The target is an HPt domain-containing protein from Kiritimatiellales: MSDGGNPREWIAEYIPDLEQRMNAFAVEAMEMDEELKEAFCSELALQSGELEAGLRDNDHERIRRAAHSIKGMGGTIGLPEISVLAEEIGSCVKEGREERCAELARAFIQWSRNYTGQGS

Our starting binder is a nanobody, numbered sequentially along its chain: EVQLVESGGGLVQPGGSLRLSCAASGRTFLLYEMGWFRQAPGQEREFVALISWYVGSTDYSDSAKGRFTISRDNAKNTVYLQMNSLKPEDTGVYFCAARMLGSGGLYYWGQGTQVTVSS

Predicted structure:
């Protein structure tokens, strides 16, 4: 499922209209040195942890806040597909679609562990 | 580091409008999210609105939806909160907040600007 590779490919399996939705998060790529990349990885790991804790505690506000932060990060680091995934997580929480929320969130958490582990 | 300076608060009658501004200075290339929280006397600071710096996605509290609009001007490193249909329960100190890359999730805070909605 998620293998730490190209996130666009596996996210498209969950979100068929991914490419259309990515337009809302497409921005010019930020110039990033290694320090800035590490800062992003740290922040991503933090928000992934918040998302995991929110799922564990059934804390919808915590999930929503983590999803919003991740949504803002994805496009900034040249991965607008991550922003779409986070947007869908936020929608699922708002709409009470708990199974889909957990499915998407777990896939993100797994991917983020590989991504941040490779960046450290 | 980043410094945040709010402006635009004041006294207004119920049903009125105010526009808050928050200008960021310092290491602003690290901004990725800005917004507003508020605190009424004797209450906890509460979320009002946030905007993602580059992608422009917005998030609002339930009490702000439909009445408040957050926007940004990236060239000026400034975020705005347009507050319409103000109610006495909107009274409080409004704090500008920012999340910076590498901050570990901590908010940087402005000093606050007072908003008072009273007849």
């Amino acid at each position: 499922m998620s293998d730490g590779g190209n996130p666009r490919e596996w996210i498209a399996e969950y979100i068929p209209d991914l490419e259309q939705r990515m337009n809302a998060f497409a921005v010019e790529a930020m110039e990033m040195d290694e320090e800035l990349k590490e800062a992003f990885c740290s922040e991503l790991a933090l928000q992934s942890g918040e998302l995991e804790a929110g799922l564990r505690d059934n804390d919808h506000e915590r999930i929503r806040r983590a999803a919003h932060s991740i949504k803002g990060m994805g496009g900034t680091i040249g991965l607008p597909e991550i922003s779409v995934l986070a947007e869908e997580i936020g929608s699922c929480v708002k709409e009470g679609r708990e199974e889909r929320c957990a499915e998407l969130a777990r896939a993100f958490i797994q991917w983020s562990r590989n991504y941040t582990g490779q960046g450290s | 580091e980043v410094q945040l300076v709010e402006s635009g608060g004041g006294l207004v009658q119920p049903g009125g409008s105010l526009r808050l501004s928050c200008a960021a200075s310092g290491r602003t290339f690290l901004l990725y999210e800005m917004g507003w929280f508020r605190q009424a006397p004797g209450q906890e600071r509460e979320f009002v609105a946030l905007i993602s710096w580059y992608v422009g996605s917005t998030d609002y509290s339930d009490s702000a939806k439909g009445r408040f609009t957050i926007s940004r001007d990236n060239a000026k490193n400034t975020v705005y909160l347009q507050m319409n249909s103000l109610k006495p329960e909107d009274t409080g100190v409004y704090f500008c907040a920012a999340r910076m890359l590498g901050s570990g999730g901590l908010y940087y805070w402005g000093q606050g600007t007072q908003v008072t909605v009273s007849s």

Every structure we discuss is a prediction, and every effect on binding is computed from those structures rather than measured.

We begin by examining p.Ser57Lys, in the binder's CDR2, and predicted binding is diminished. Ser57 rests against the target's Lys71, whereas with lysine here the complex cannot be modelled reliably. Placing one positive side chain beside another is a plausible cause. The starting sequence remains our working design.

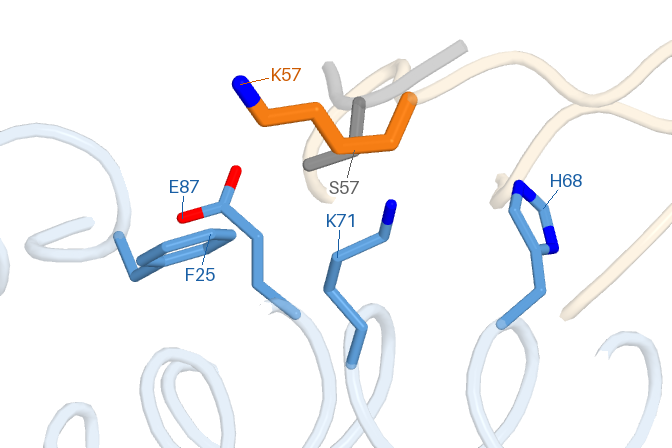
The p.Ser57Lys site, with the old side chain in gray, the new one in orange, and target residues Phe25, His68, Lys71 and Glu87 in blue. Only one of the repeated predictions is pictured each time, with dashes for its possible hydrogen bonds; only those that persist from model to model count as bonds in the text.

In the same loop, the p.Val55Arg variant is predicted to bind less tightly than the working design. Val55 sits against the target's Phe25, Val27, Gly72 and Gly75, a patch of hydrophobic side chains and exposed backbone. The arginine variant finds no convincing placement, probably because this patch offers little to a long, charged residue. We keep valine.

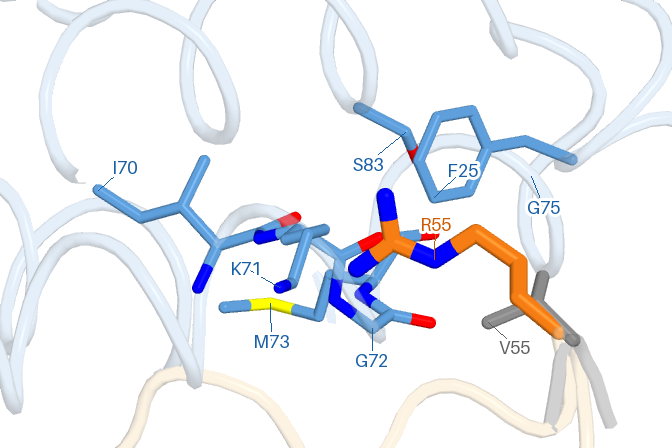
The p.Val55Arg variant laid onto the earlier pose, near target Phe25, Lys71, Gly72 and Gly75.

Over in CDR3, p.Tyr107Phe looks like a worse binder in the prediction. Tyr107 only grazes the target's Arg65, yet removing its hydroxyl leaves the binding mode uncertain. So faint a contact does not explain the loss.

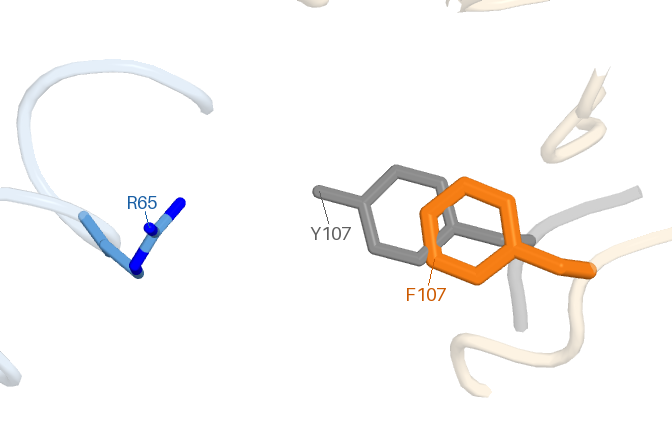
The p.Tyr107Phe site beside target Arg65.

Now take the binder carrying p.Arg99Gly, which is expected to underperform the working design. Arg99, in CDR3, forms a salt bridge with the target's Glu43, although it also lies near the positive target residue Arg65. With glycine, no dependable arrangement emerges. Losing the side chain and loosening the loop may outweigh any relief from repulsion.

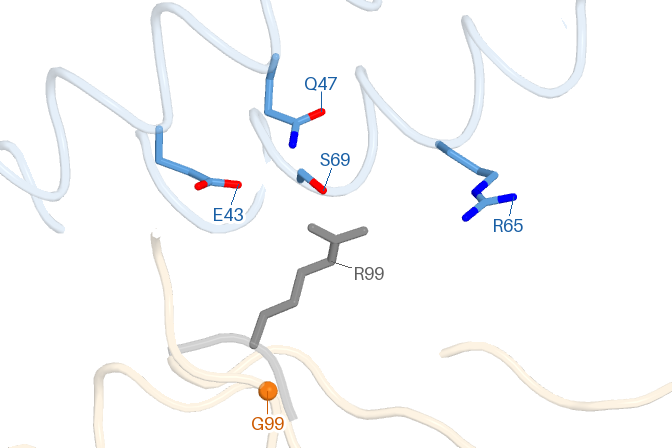
The p.Arg99Gly site with target Glu43, Gln47, Arg65 and Ser69.

Basically, p.Leu30His in CDR1 leaves predicted binding about where it is. Leucine brushes the target's Leu36, while histidine brushes its Met30, and the binder shifts. Binder Tyr32 loses its hydrogen bond to target Glu43 and its packing against Glu43 and Met73. In exchange, binder Trp53 leans on that glutamate and the backbone of binder Gly102 hydrogen-bonds to it. The changes seem to cancel, and we stay with leucine.

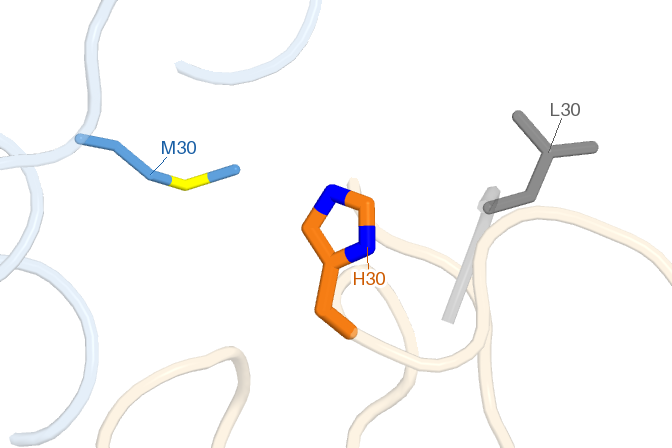
The p.Leu30His site near target Met30, with the old binder laid onto the new pose.

Our calculations indicate that p.Leu101Lys strongly disfavors complex formation. Leu101, in CDR3, lies against the ring of the target's Phe40, and the lysine variant cannot be placed with any certainty. Leucine can shield an aromatic surface from water cheaply, whereas lysine would presumably pay heavily to bury its charge there.

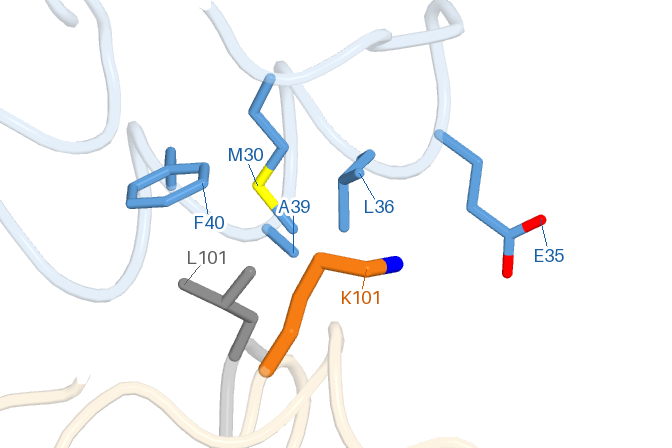
The p.Leu101Lys variant laid onto the earlier pose, near target Leu36, Ala39 and Phe40.

Next we examine p.Asp59Lys in CDR2, and modelled binding is greatly diminished. Asp59 makes a salt bridge with the target's Arg64 and rests on its His68. Reversing the charge leaves no trustworthy model of the complex. The likely trouble is that an attraction becomes a repulsion, on a stretch of target helix that also carries Arg65 and Lys71.

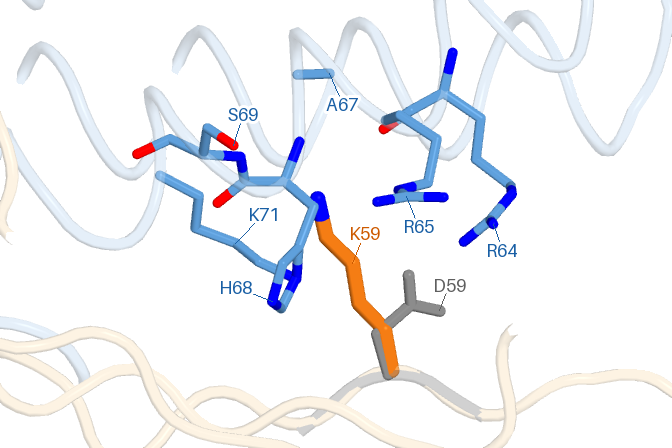
The p.Asp59Lys variant laid onto the earlier pose, near target Arg64, Arg65, His68 and Lys71.

The p.Tyr32Lys variant is predicted to bind far less tightly than the working design. Tyr32, in CDR1, hydrogen-bonds to the target's Glu43 and lies against both that residue and Met73. Lysine might seem a natural partner for glutamate, but this variant has no well-defined binding mode. That suggests nonpolar packing matters more here than an opposite charge.

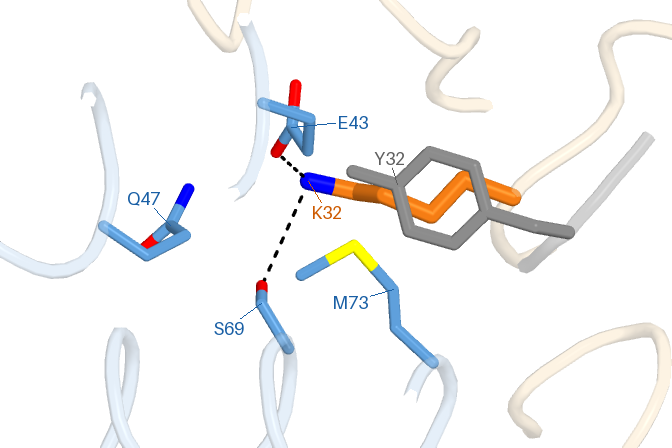
The p.Tyr32Lys site with target Glu43, Gln47, Ser69 and Met73.

Consider the binder carrying p.Leu50Ile, which falls short of the working design in predicted binding. Leu50, in CDR2, contacts the target's His68, while with isoleucine the binder's placement becomes doubtful. These side chains are equal in size and similarly hydrophobic, so shape is the likely issue: isoleucine branches closer to the backbone.

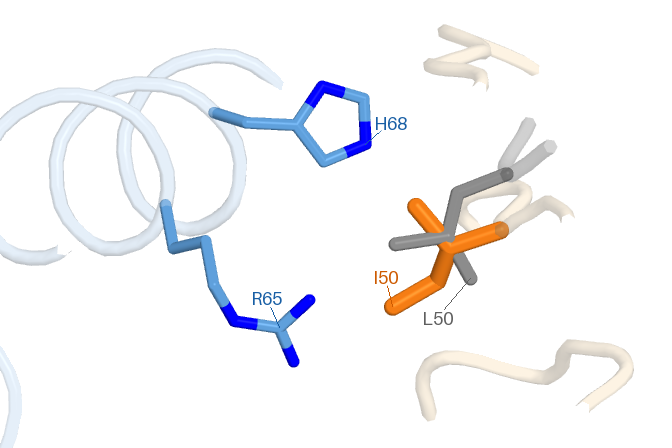
The p.Leu50Ile site with target Arg65 and His68.

Put simply, p.Asp59Leu pushes predicted binding upward. We give up the salt bridge to the target's Arg64, but leucine lies across Arg64, Arg65 and His68 together. Elsewhere, the binder's framework residue Phe47 settles against target Glu61 and Arg65, and binder Ser52 gains a hydrogen bond to target His68. Remember that arginine has a hydrocarbon stem beneath its charged tip. Covering those stems may be worth more than pairing with the charge. Leu59 joins the working design.

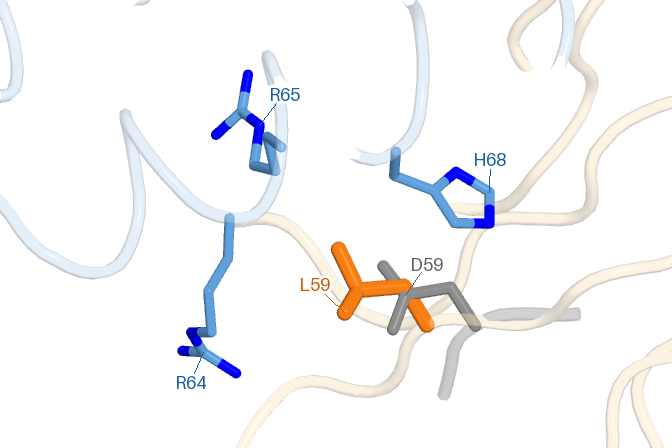
The p.Asp59Leu site with target Arg64, Arg65 and His68.

By our calculations, p.Gly104Ile in CDR3 weighs heavily against complex formation. The glycine backbone hydrogen-bonds to the target's Glu43, whereas isoleucine meets its Leu46. Binder Arg99 gains a salt bridge to that glutamate, and binder Leu101 comes to rest against it. However, binder Tyr32 loses its hydrogen bond there, and framework residues Phe37 and Phe47 part from target Arg65 and Glu61, respectively. The added bulk appears to unseat the wider interface, so glycine stays.

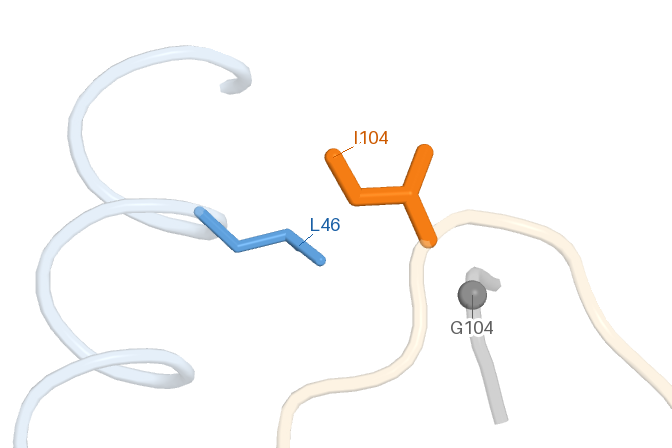
The p.Gly104Ile site near target Leu46, with the old binder laid onto the new pose.

When we examine p.Leu59Phe, predicted binding is sharply diminished. Leucine fits against the target's Arg64, Arg65 and His68, but phenylalanine yields no credible complex. Hydrophobicity alone is apparently not enough, and a broad, rigid ring may be too much for this space. We keep Leu59.

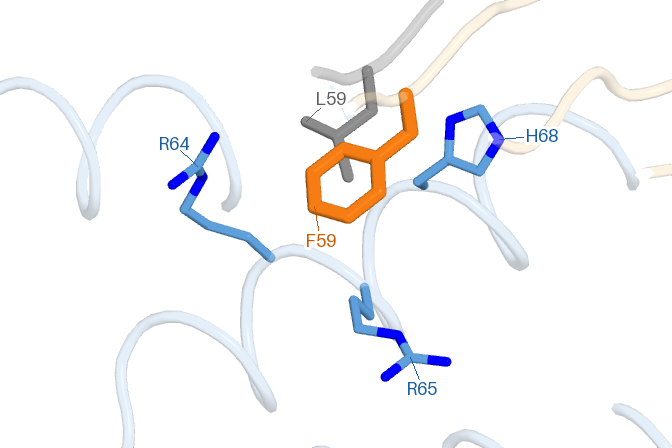
The p.Leu59Phe site with target Arg64, Arg65 and His68.

The p.Tyr32Leu variant is computed to bind more tightly than the working design. At this stage, tyrosine hydrogen-bonds to the target's Glu43 and sits against Glu43, Ser69 and Met73. Leucine keeps the packing against Glu43 and reaches target Phe40. The tyrosine's hydrogen bond goes, as do those from binder Glu33 to target Ser69, binder Ser52 to target His68, and the binder's Ser103 backbone to target Glu43. A compact nonpolar fit seems to more than repay them, perhaps because polar groups can bond to water instead. We carry Leu32 forward alongside Leu59.

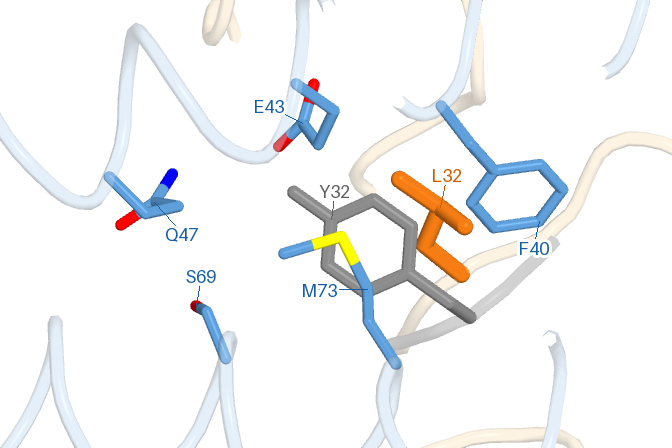
The p.Tyr32Leu site with target Phe40, Glu43, Ser69 and Met73.

In CDR2, p.Tyr54Phe looks like neither a better nor a worse binder in the model. Either ring rests on the target's Met30, which suggests that the hydroxyl contributes little. Binder Leu50 loses its packing against target His68 without evident cost. With nothing gained, we retain tyrosine.

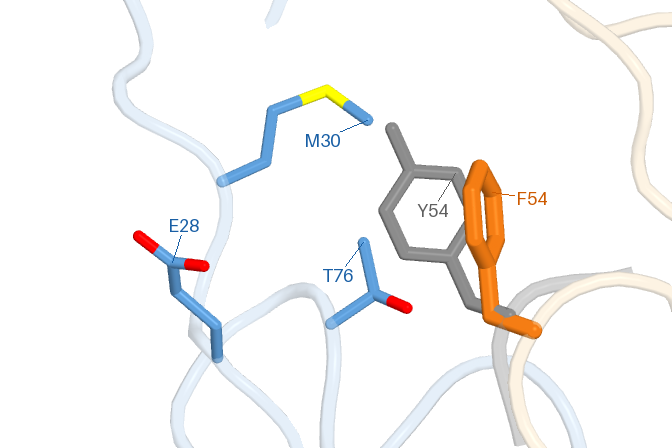
The p.Tyr54Phe site with target Glu28, Met30 and Thr76.

Now we have the binder carrying p.Val55Ala, which is predicted to underperform the working design by a wide margin. Valine here contacts the target's Phe25 and Gly72, and trimming it to alanine leaves the binder's position unresolved. A lone methyl group is probably too small to cover this nonpolar patch.

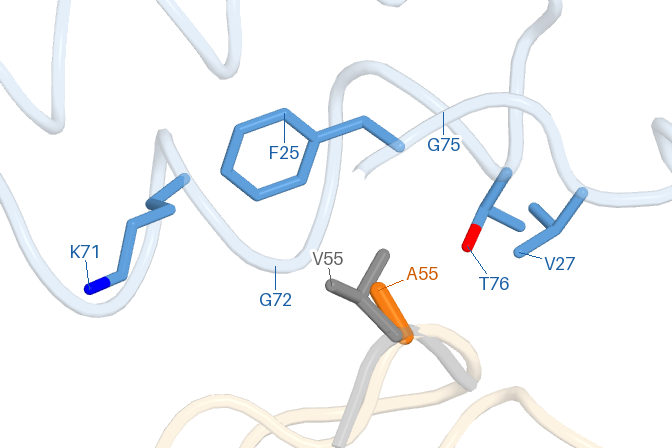
The p.Val55Ala site with target Phe25, Val27, Lys71 and Gly72.

Tried again with Leu32 and Leu59 in place, p.Arg99Gly pushes predicted binding downward. Arginine now only skims the target's Glu43, Gln47 and Ser69, and glycine makes no lasting contact. Those light touches hardly account for the result. Since glycine loses in both backgrounds, arginine may also help hold CDR3 in shape, and it stays.

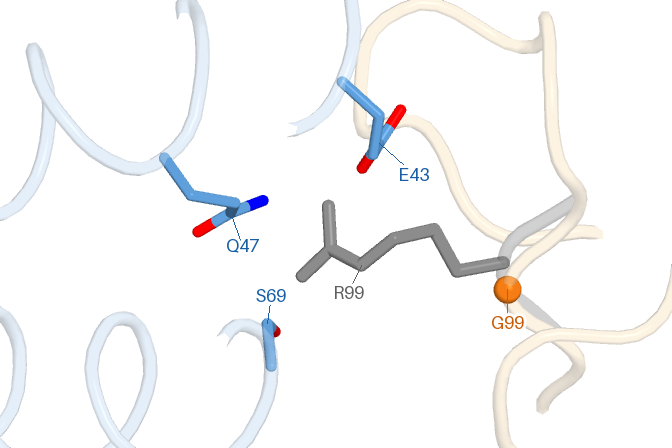
The p.Arg99Gly site with target Glu43, Gln47 and Ser69.

The calculations indicate that p.Val55Ile favors complex formation. Isoleucine preserves valine's contacts with the target's Phe25 and Gly72 and extends to its Val27 and Lys71, although binder Leu50 eases away from target His68. Set beside alanine and arginine, this suggests that the patch rewards fuller coverage, provided the side chain stays nonpolar. Ile55 enters the working design.

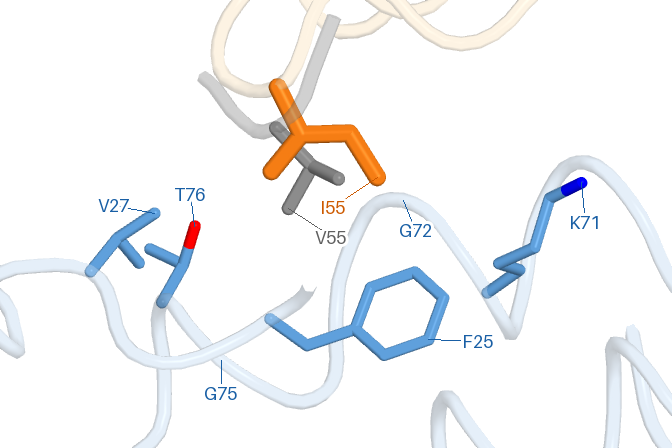
The p.Val55Ile site with target Phe25, Val27, Lys71 and Gly72.

Here we examine p.Leu50Met, and predicted binding is essentially unaffected. Leucine by now makes only glancing contact with the target's Arg65 and His68, and methionine just brushes His68. Hydrogen bonds appear from binder Glu33 to target Ser69 and from binder Ser57 to target His68, but they bring no clear advantage. Leucine remains.

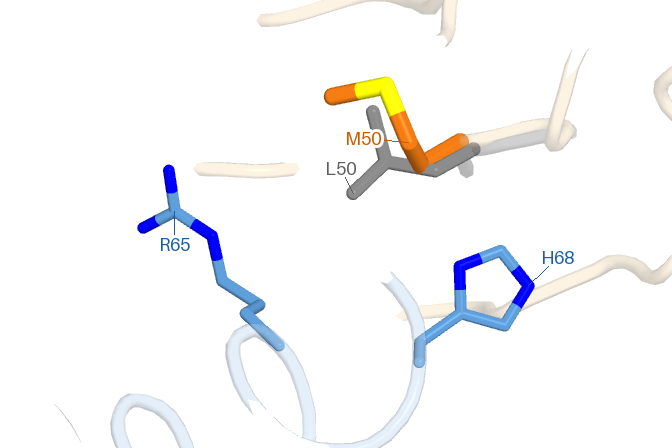
The p.Leu50Met site with target Arg65 and His68.

The p.Phe29Ser variant is expected to bind about as tightly as the working design. Neither side chain at this CDR1 position keeps up any contact with the target, which probably explains why so large a chemical change matters so little. We leave the mutation out.

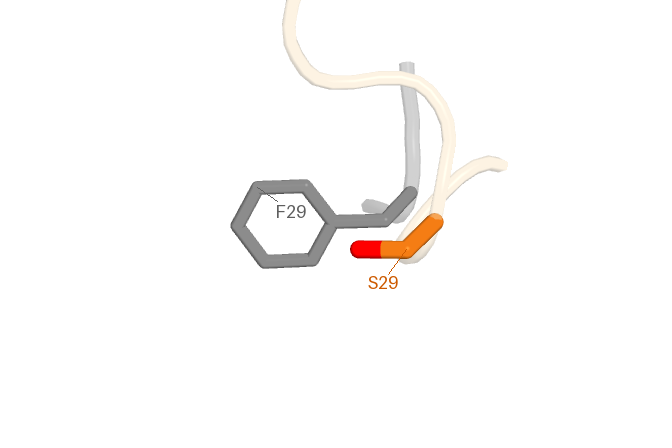
The p.Phe29Ser site, with no target residue close enough to be drawn.

The best design overall combines p.Tyr32Leu, p.Val55Ile and p.Asp59Leu: EVQLVESGGGLVQPGGSLRLSCAASGRTFLLLEMGWFRQAPGQEREFVALISWYIGSTLYSDSAKGRFTISRDNAKNTVYLQMNSLKPEDTGVYFCAARMLGSGGLYYWGQGTQVTVSS

Its interface is modelled with confidence, and its predicted binding is far better than that of the starting nanobody.

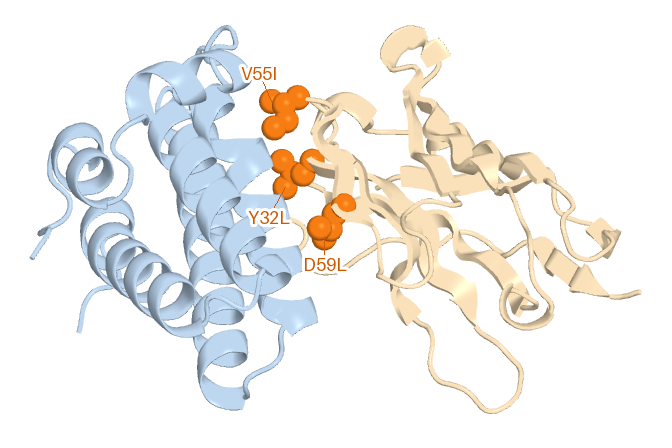
The whole final complex, with the target in pale blue, the binder in pale orange, and the side chains changed by p.Tyr32Leu, p.Val55Ile and p.Asp59Leu as orange spheres.

So what does this target want from a binder? The predictions favor medium-sized aliphatic side chains at three positions, even where the opposing surface is charged. Binder Leu32 lies against target Glu43, binder Ile55 covers target Phe25, Val27, Lys71 and Gly72, and binder Leu59 spans target Arg64, Arg65 and His68.

Around these, they favor keeping the binder's Leu101 against target Ala39 and Phe40, and its Arg99, which in the final model forms a salt bridge with target Glu43 and a hydrogen bond with target Ser69. Either tyrosine or phenylalanine serves at binder position 54, against target Met30. The framework takes part too, although no variant tests it: Phe37 and Phe47 meet the target's Arg65, while Asp62 and the backbone of Tyr60 engage its Arg64.

As for what to avoid in the binder, the predictions argue against lysine at positions 32, 57, 59 and 101, arginine or alanine at 55, phenylalanine at 59, and glycine at 99. They also disfavor isoleucine in place of Leu50 or Gly104, and removing the hydroxyl from Tyr107. Above all, they favor nonpolar side chains of well-matched size and shape, even at the price of a salt bridge or a hydrogen bond.